The target is a DUF952 domain-containing protein from Chloroflexota.

Target sequence: MGGAGGSVFRWSISVNVIYHLVHADYWRDLDPTAPYLPADFESDGFTHCTRGLDLLIQVANTYYRDVDGEFLLLEIVESLVSAEVKYEDGFPHIYGPLNRDAIVAIHKMPRHADGCFEAPVNPIKTSSPLVAAG

Starting binder sequence: PDLDKMSLQELVQEFLKVVKNFHLKTVKKATQQQREDYKDIVVSFYNNVKAWEEGEMTDPELLAAIIRDQINTLLERKKEILQ

Predicted starting complex, target first:
Amino acid sequence: MGGAGGSVFRWSISVNVIYHLVHADYWRDLDPTAPYLPADFESDGFTHCTRGLDLLIQVANTYYRDVDGEFLLLEIVESLVSAEVKYEDGFPHIYGPLNRDAIVAIHKMPRHADGCFEAPVNPIKTSSPLVAAG
Amino acid sequence: PDLDKMSLQELVQEFLKVVKNFHLKTVKKATQQQREDYKDIVVSFYNNVKAWEEGEMTDPELLAAIIRDQINTLLERKKEILQ
Repeated sequence: MGGAGGSVFRWSISVNVIYHLVHADYWRDLDPTAPYLPADFESDGFTHCTRGLDLLIQVANTYYRDVDGEFLLLEIVESLVSAEVKYEDGFPHIYGPLNRDAIVAIHKMPRHADGCFEAPVNPIKTSSPLVAAG
Repeated sequence: PDLDKMSLQELVQEFLKVVKNFHLKTVKKATQQQREDYKDIVVSFYNNVKAWEEGEMTDPELLAAIIRDQINTLLERKKEILQ
């Protein structure tokens, strides 16, 4: 049953995006040719992500408000992740290294002086060099 | 696969399948320039899908044609890398 009722509104295309927060200093120091692992991977066993930007902001403010410095938001197309993605308590977890070609955008996270995070208003608009290191 | 018979939704899924297979089996054999070209196509695909979901792209047949071209381009690049 294709297309029923679709002429009235735009279809949502099935590209599921998940989000990951990483400290910019840590990201900068990684080998850009290697798959990504978060700093806590050895202790956690997976990379923490959220489905939905609002939930990422809540996570950032709950766990990272008191951590100094700049953070980056990674936009990840879930179906392009080569490692297993498991949903646990509504949160997608990547069990293995994150292939960088699944990262389709990187945004700087705005912060207030008190450390509170906000959604990126003007994401970095580049077609290639800032999505993933090559 | 017959891309001309696929719906827009099917083309999106086919692109994602082709990309996943490319980075699992092909990208390690690619030159740096070939990897850059591949990444440009993936980013372009995502930006077009995002534009569609946000209402900036309004022509589903144009989007389908773009995605068919992107799939064919990736398949051609895969052949060039693996020969």

Every structure and binding outcome here came from a computed prediction, with nothing measured.

The first variant changed the binder's phenylalanine 45 to isoleucine and tyrosine 46 to phenylalanine. Predicted binding was reduced, so the starting design remained the reference, the best design so far. On helix 2, Tyr46 had rested against the target's Val17, Val77 and Val104 and hydrogen-bonded to its Glu75, while Phe45 had no consistent partner. Losing the tyrosine hydroxyl may have mattered, but the variant could not be placed reliably on the target, and either substitution could have been responsible.

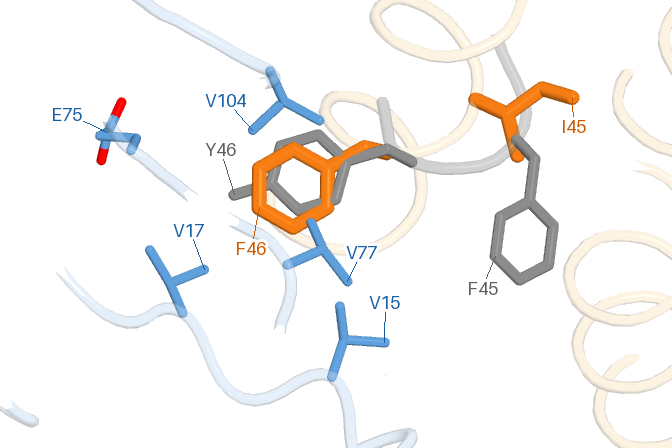
Phenylalanine 45 to isoleucine and tyrosine 46 to phenylalanine, with old side chains in gray, new ones in orange, and target residues including Val17, Glu75, Val77 and Val104 in blue. Each close-up shows one of several predicted models, with close polar atoms joined by dashes; the discussion ignores those that don't recur across predictions.

Changing tryptophan 52 to phenylalanine left predicted binding essentially unchanged. The smaller ring still touched the target's Ile13, and its backbone still hydrogen-bonded to the target's Arg10. The tryptophan's packing against Arg10 and its hydrogen bond to the target backbone at Trp11 were lost, apparently at little cost. The reference kept tryptophan.

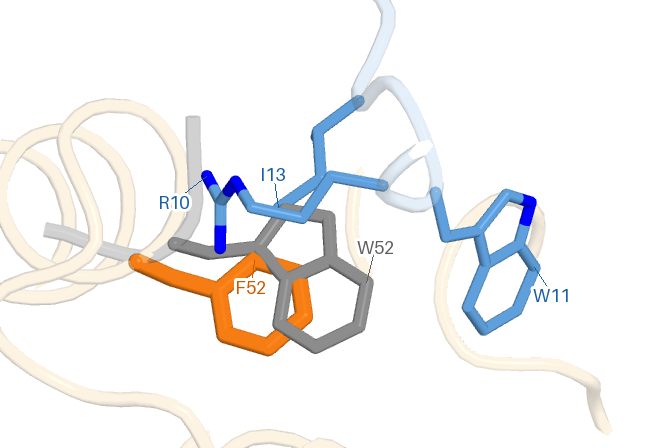
Tryptophan 52 to phenylalanine, beside the target's Arg10, Trp11 and Ile13.

Tyrosine 46 to histidine was predicted to diminish binding and was set aside. No dependable model of the complex emerged, leaving the new contacts unknown. Histidine is smaller and more polar than tyrosine, so it may have been unable to cover the target's valines while also reaching Glu75 beside them.

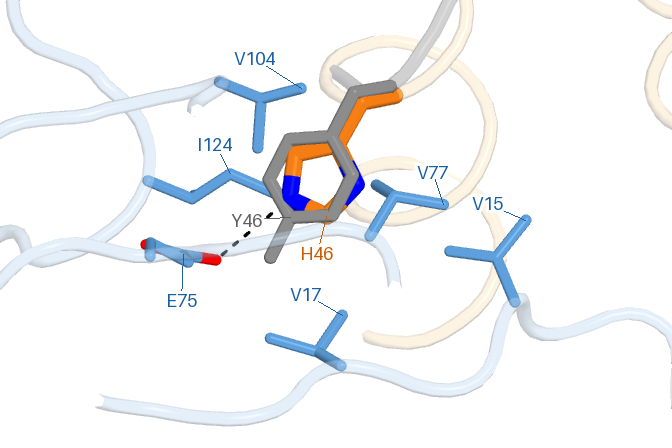
Tyrosine 46 to histidine, with the target's Val17, Glu75, Val77 and Val104.

At the same position, tyrosine 46 to arginine was expected to reduce affinity, and tyrosine stayed. Arginine could in principle pair with the target's Glu75, but the prediction gave no trustworthy arrangement to inspect. A flexible, charged side chain was probably a poor replacement for a ring lying on a hydrophobic patch.

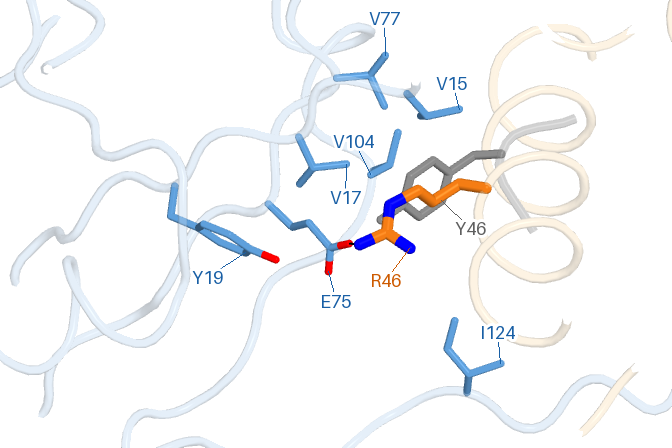
Tyrosine 46 to arginine, among the target's Val17, Tyr19, Glu75, Val77 and Val104.

With glutamate 53 to asparagine, farther along helix 2, predicted binding improved. The glutamate had only grazed the target's Ile13 and Val15, whereas asparagine settled against Ser12 and Ile13 and hydrogen-bonded to the Ile13 backbone. A neutral amide can both donate and accept hydrogen bonds, which likely suited this stretch of backbone better than a carboxylate did. Among other changes, the binder's Gln9 gained a hydrogen bond to the target backbone at Ser14. This variant became the reference.

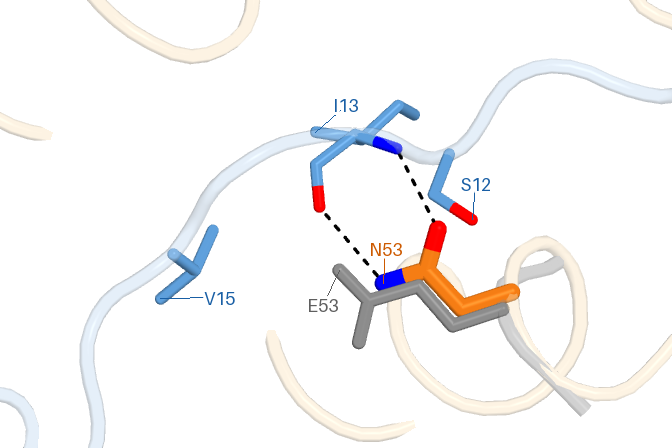
Glutamate 53 to asparagine, alongside the target's Ser12, Ile13 and Val15.

On helix 1, valine 19 to alanine was predicted to boost binding, and it was carried forward. Valine had leaned on the target's Leu80, which alanine hardly reached, and the backbones of the binder's Trp52 and Met57 lost their hydrogen bonds to the target's Arg10. These losses did not explain the gain, though a smaller side chain might have let the helix sit more comfortably.

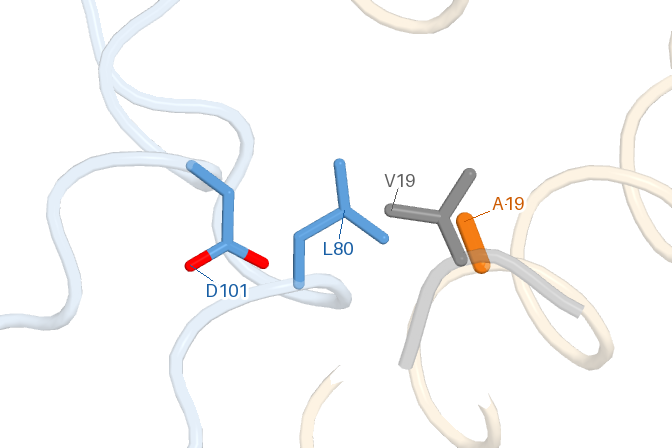
Valine 19 to alanine, with the target's Leu80 and Asp101.

Leucine 63 to methionine, on helix 3, made no appreciable difference to predicted binding and was not kept. Both hydrophobic side chains merely brushed the target's Ile13, so the interface saw little of the exchange.

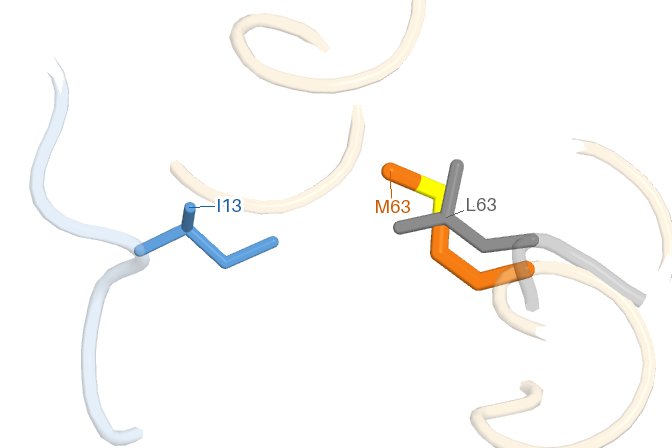
Leucine 63 to methionine, near the target's Ile13.

The next variant combined alanine 19 to leucine with lysine 39 to phenylalanine. Predicted binding was sharply reduced, and both were discarded. Lys39 had hydrogen-bonded to the target backbone at Arg100 and Ile103 while lying against Asp101. A phenylalanine side chain cannot donate those bonds, and leucine added bulk where trimming had been favored. Either could have contributed, but the variant had no reliable placement and the two effects could not be separated.

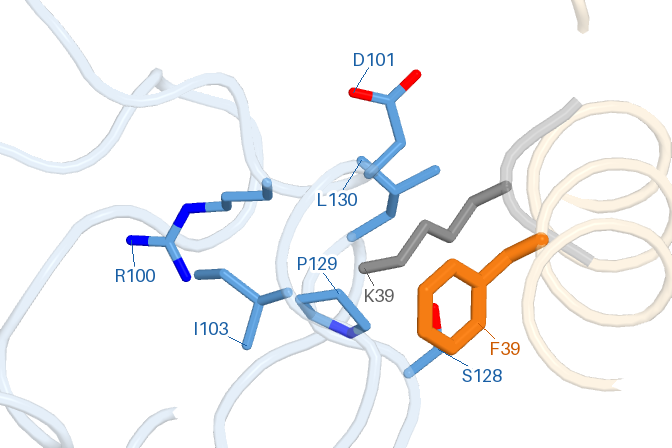
Lysine 39 to phenylalanine, with target residues including Arg100, Asp101 and Ile103.

Glutamate 54 to isoleucine was expected neither to help nor to hurt. A faint contact with the target's Ile124 gave way to an equally faint one with its Arg10, as the binder shifted and its Trp52 regained a backbone hydrogen bond to that arginine. Position 54 seemed peripheral, and the reference retained glutamate.

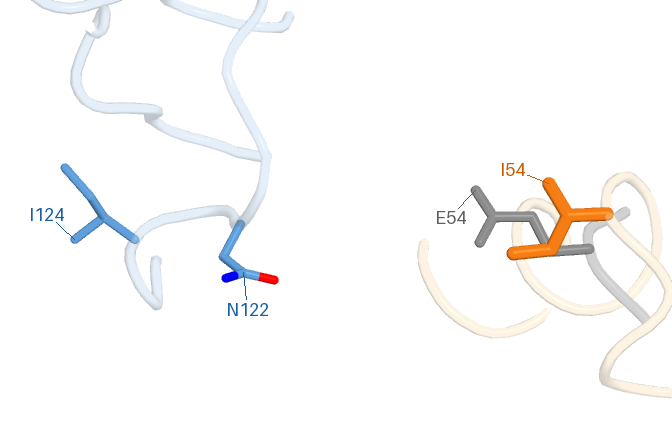
Glutamate 54 to isoleucine, shown with the target's Asn122 and Ile124.

Pairing valine 12 to phenylalanine with tyrosine 46 to methionine was expected to reduce affinity greatly. Methionine still found hydrophobic partners in the target's Val15, Val77 and Val104, but lacked tyrosine's contact with Val17 and hydrogen bond to Glu75. The binder's Val12 had sat against the target's Ile13, whereas Phe12 only skimmed Val15. The whole binder moved, and its Leu8 also lost touch with Ile13. The blame could not be assigned to one substitution, and neither was kept.

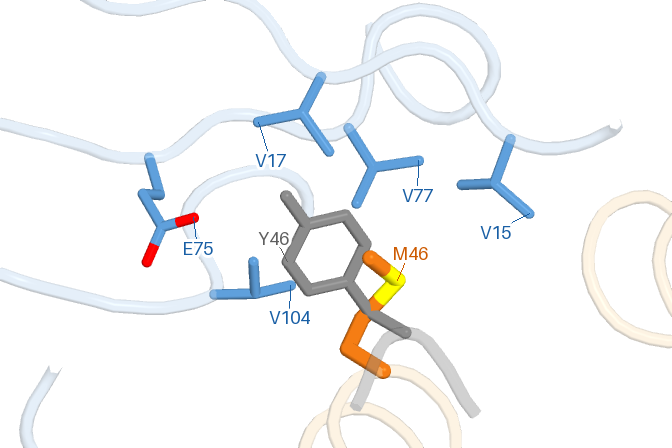
Tyrosine 46 to methionine, amid the target's Val15, Val17, Glu75, Val77 and Val104.

Valine 12 to phenylalanine was then tried with lysine 50 to tryptophan, a combination predicted to diminish binding severely. Lys50 had formed a salt bridge with the target's Glu75 and touched its Ile124, and tryptophan has no charge to sustain that bridge. The new contacts were too uncertain to read. Phe12 was common to this variant and the previous one, hinting at crowding near the target's Ile13 without proving it. The reference stood.

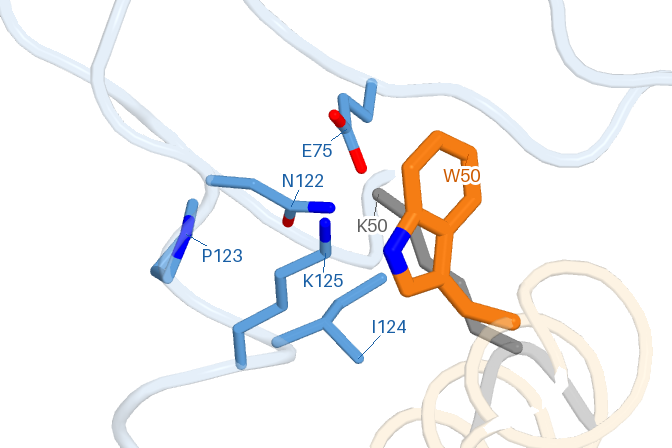
Lysine 50 to tryptophan, with target residues including Glu75, Ile124 and Lys125.

Tryptophan 52 to phenylalanine came up again, now in a binder carrying Asn53 and Ala19, and predicted binding was about the same. Although the binder shifted, either ring lay against the target's Ile13, suggesting that an aromatic surface was enough here. Tryptophan remained.

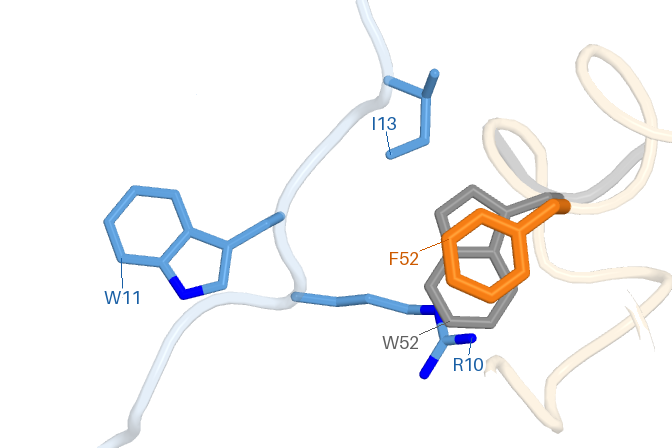
Tryptophan 52 to phenylalanine, with the target's Arg10, Trp11 and Ile13.

Asparagine 47 to glutamine left expected affinity level and was not adopted. The longer amide traded a glancing contact with the target's Ile124 for one with its Val104. The binder repositioned, and its Trp52 and Met57 recovered their backbone hydrogen bonds to the target's Arg10, another sign that those bonds carried little weight.

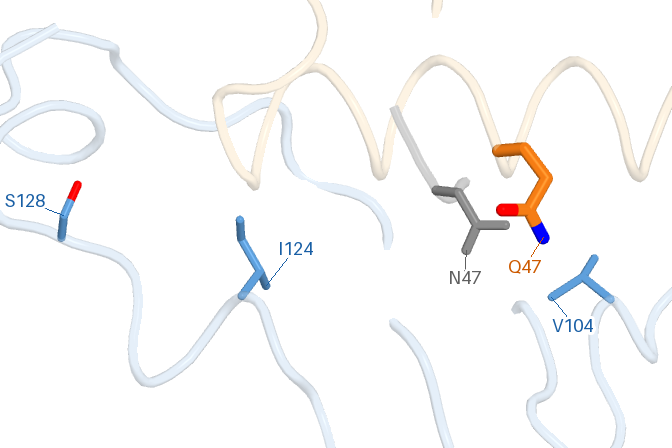
Asparagine 47 to glutamine, near the target's Val104, Ile124 and Ser128.

In the loop between helices 1 and 2, alanine 30 to arginine was predicted to boost binding strongly. Alanine had made no lasting contact, but arginine reached the target's Asp101 and formed a salt bridge. A long, positive side chain plausibly let the loop engage an acid that had been beyond its reach. The surroundings adjusted too: the binder's Tyr38 lost its hydrogen bond to Asp101, while its Leu24 and Val42 gained contacts with the target's Ser82 and Leu80, respectively. This became the new reference.

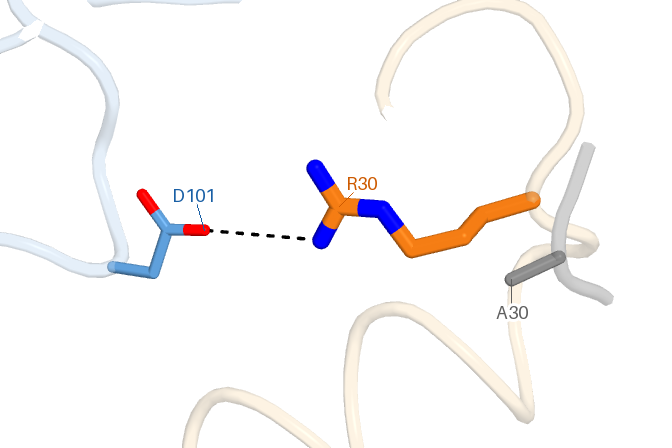
Alanine 30 to arginine, with the target's Asp101.

Valine 12 to alanine, together with serine 44 to threonine, was expected to enhance affinity, and both entered the reference. Ala12 gave up most of valine's contact with the target's Ile13, while the binder's Gln9 and Leu16 gained packing against the target's Ser14 and Val15, respectively. Ser44 had scarcely met the target's Val131, and Thr44 had no regular partner. Less bulk at position 12 may have let helix 1 nestle closer, but neither substitution was tested alone, so the credit belonged to the pair.

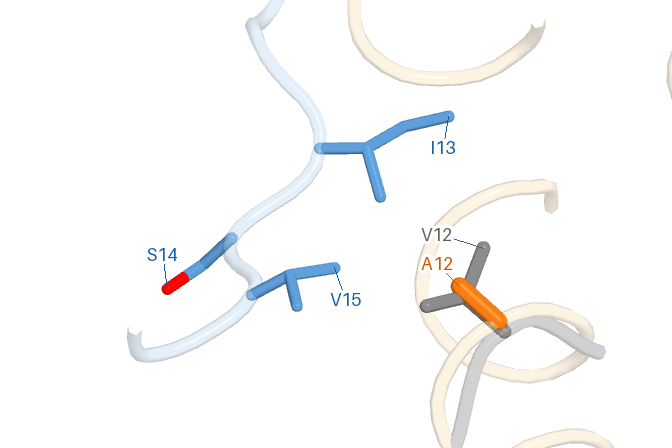
Valine 12 to alanine, beside the target's Ile13, Ser14 and Val15.

After tyrosine 38 to glutamate, predicted binding was roughly unchanged. Glutamate touched the target's Asp101, as tyrosine had, but put negative charges side by side. The binder's Arg30 lost its salt bridge to Asp101, while its His23 gained packing there. The contacts did not explain why this was tolerated, and the result cautioned against attributing all of Arg30's benefit to the bridge. The reference kept tyrosine.

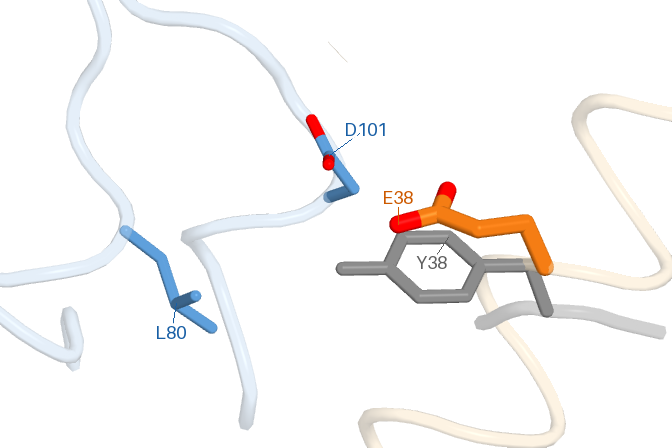
Tyrosine 38 to glutamate, with the target's Leu80 and Asp101.

Phenylalanine 45 to tyrosine was expected to hurt binding and was dropped. Either ring made only marginal contact with the target's Val15, but the binder's Gln9 lost its packing against the target's Ser14, and its Lys50 lost the salt bridge to the target's Glu75. The effect may have been indirect, with the added hydroxyl disturbing how the binder's own helices fitted together.

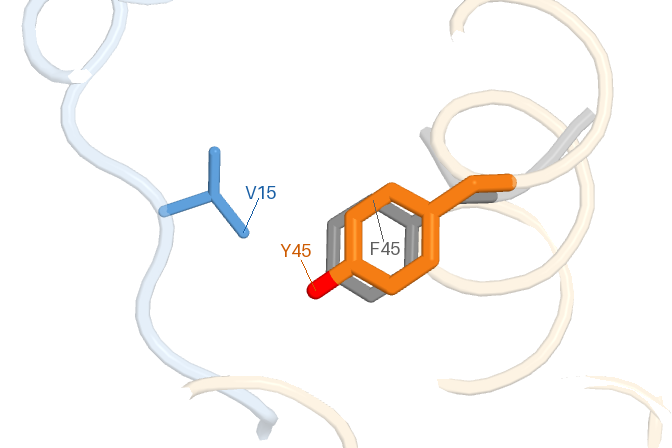
Phenylalanine 45 to tyrosine, near the target's Val15.

Glycine 55 to aspartate, in the loop after helix 2, left predicted binding much as it was. Aspartate formed a salt bridge with the target's Arg10, which glycine had hardly touched, while the bridge from the binder's Lys50 to the target's Glu75 disappeared. The gain and loss may have offset each other, and the substitution was not retained.

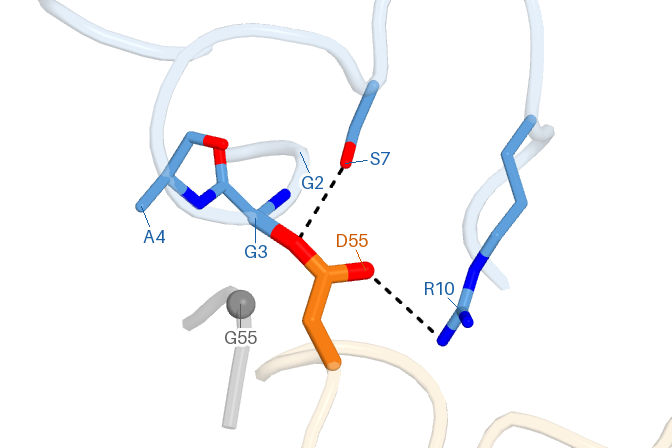
Glycine 55 to aspartate, with target residues including Ser7 and Arg10.

The best design overall therefore carried valine 12 to alanine, valine 19 to alanine, alanine 30 to arginine, serine 44 to threonine and glutamate 53 to asparagine. Its predicted binding was greatly improved over the start, and its interface was modelled with confidence.

Final binder sequence: PDLDKMSLQELAQEFLKVAKNFHLKTVKKRTQQQREDYKDIVVTFYNNVKAWNEGEMTDPELLAAIIRDQINTLLERKKEILQ

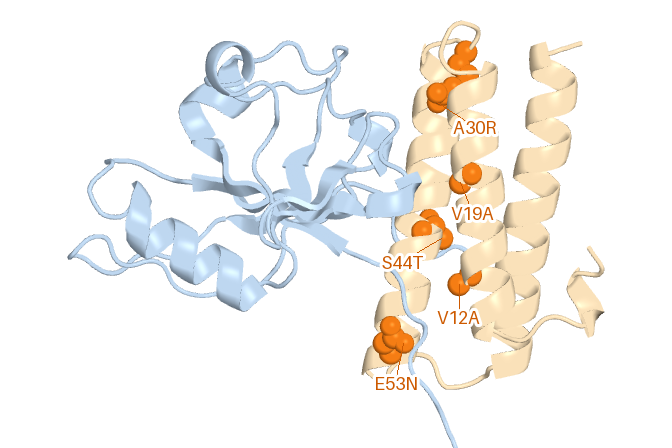
The whole final complex, with the target in pale blue, the binder in pale orange and side chains that differ from the start as orange spheres.

Against this target, the predictions favored tyrosine at binder position 46, where its ring covered the target's Val17, Val77 and Val104 and its hydroxyl could reach Glu75. Every variant that replaced it fared worse, though only histidine and arginine were tested alone. The binder's Lys50 paired with the same glutamate, but that bridge could be lost without a net penalty.

Around the target's Ser12 to Val15, the favored design combined hydrophobic cover with hydrogen bonds to the backbone. The binder's Leu8, Val49 and an aromatic residue at 52 gathered around the target's Ile13, while the amides of its Gln9, Gln13 and Asn53 engaged the main chain. Near the target's Leu80, the binder's Leu16, Lys20 and Val42 supplied the packing, with Lys20 also bonding to the neighboring backbone. Alanine was preferred at binder position 19, and at 12 when paired with Thr44.

Around the target's Asp101, the predictions favored positive charges and hydrogen-bond donors on the binder: Arg30 reaching from the loop, His23 bonding to the acid, and Lys39 holding the nearby backbone. They argued against tyrosine at binder position 45 and, on evidence from paired substitutions only, against large hydrophobic residues at 12, 19, 39 and 50. The substitutions tried at the binder's fringe, at 47, 54, 55 and 63, offered no clear predicted gain, even when they added bonds to the target's Arg10.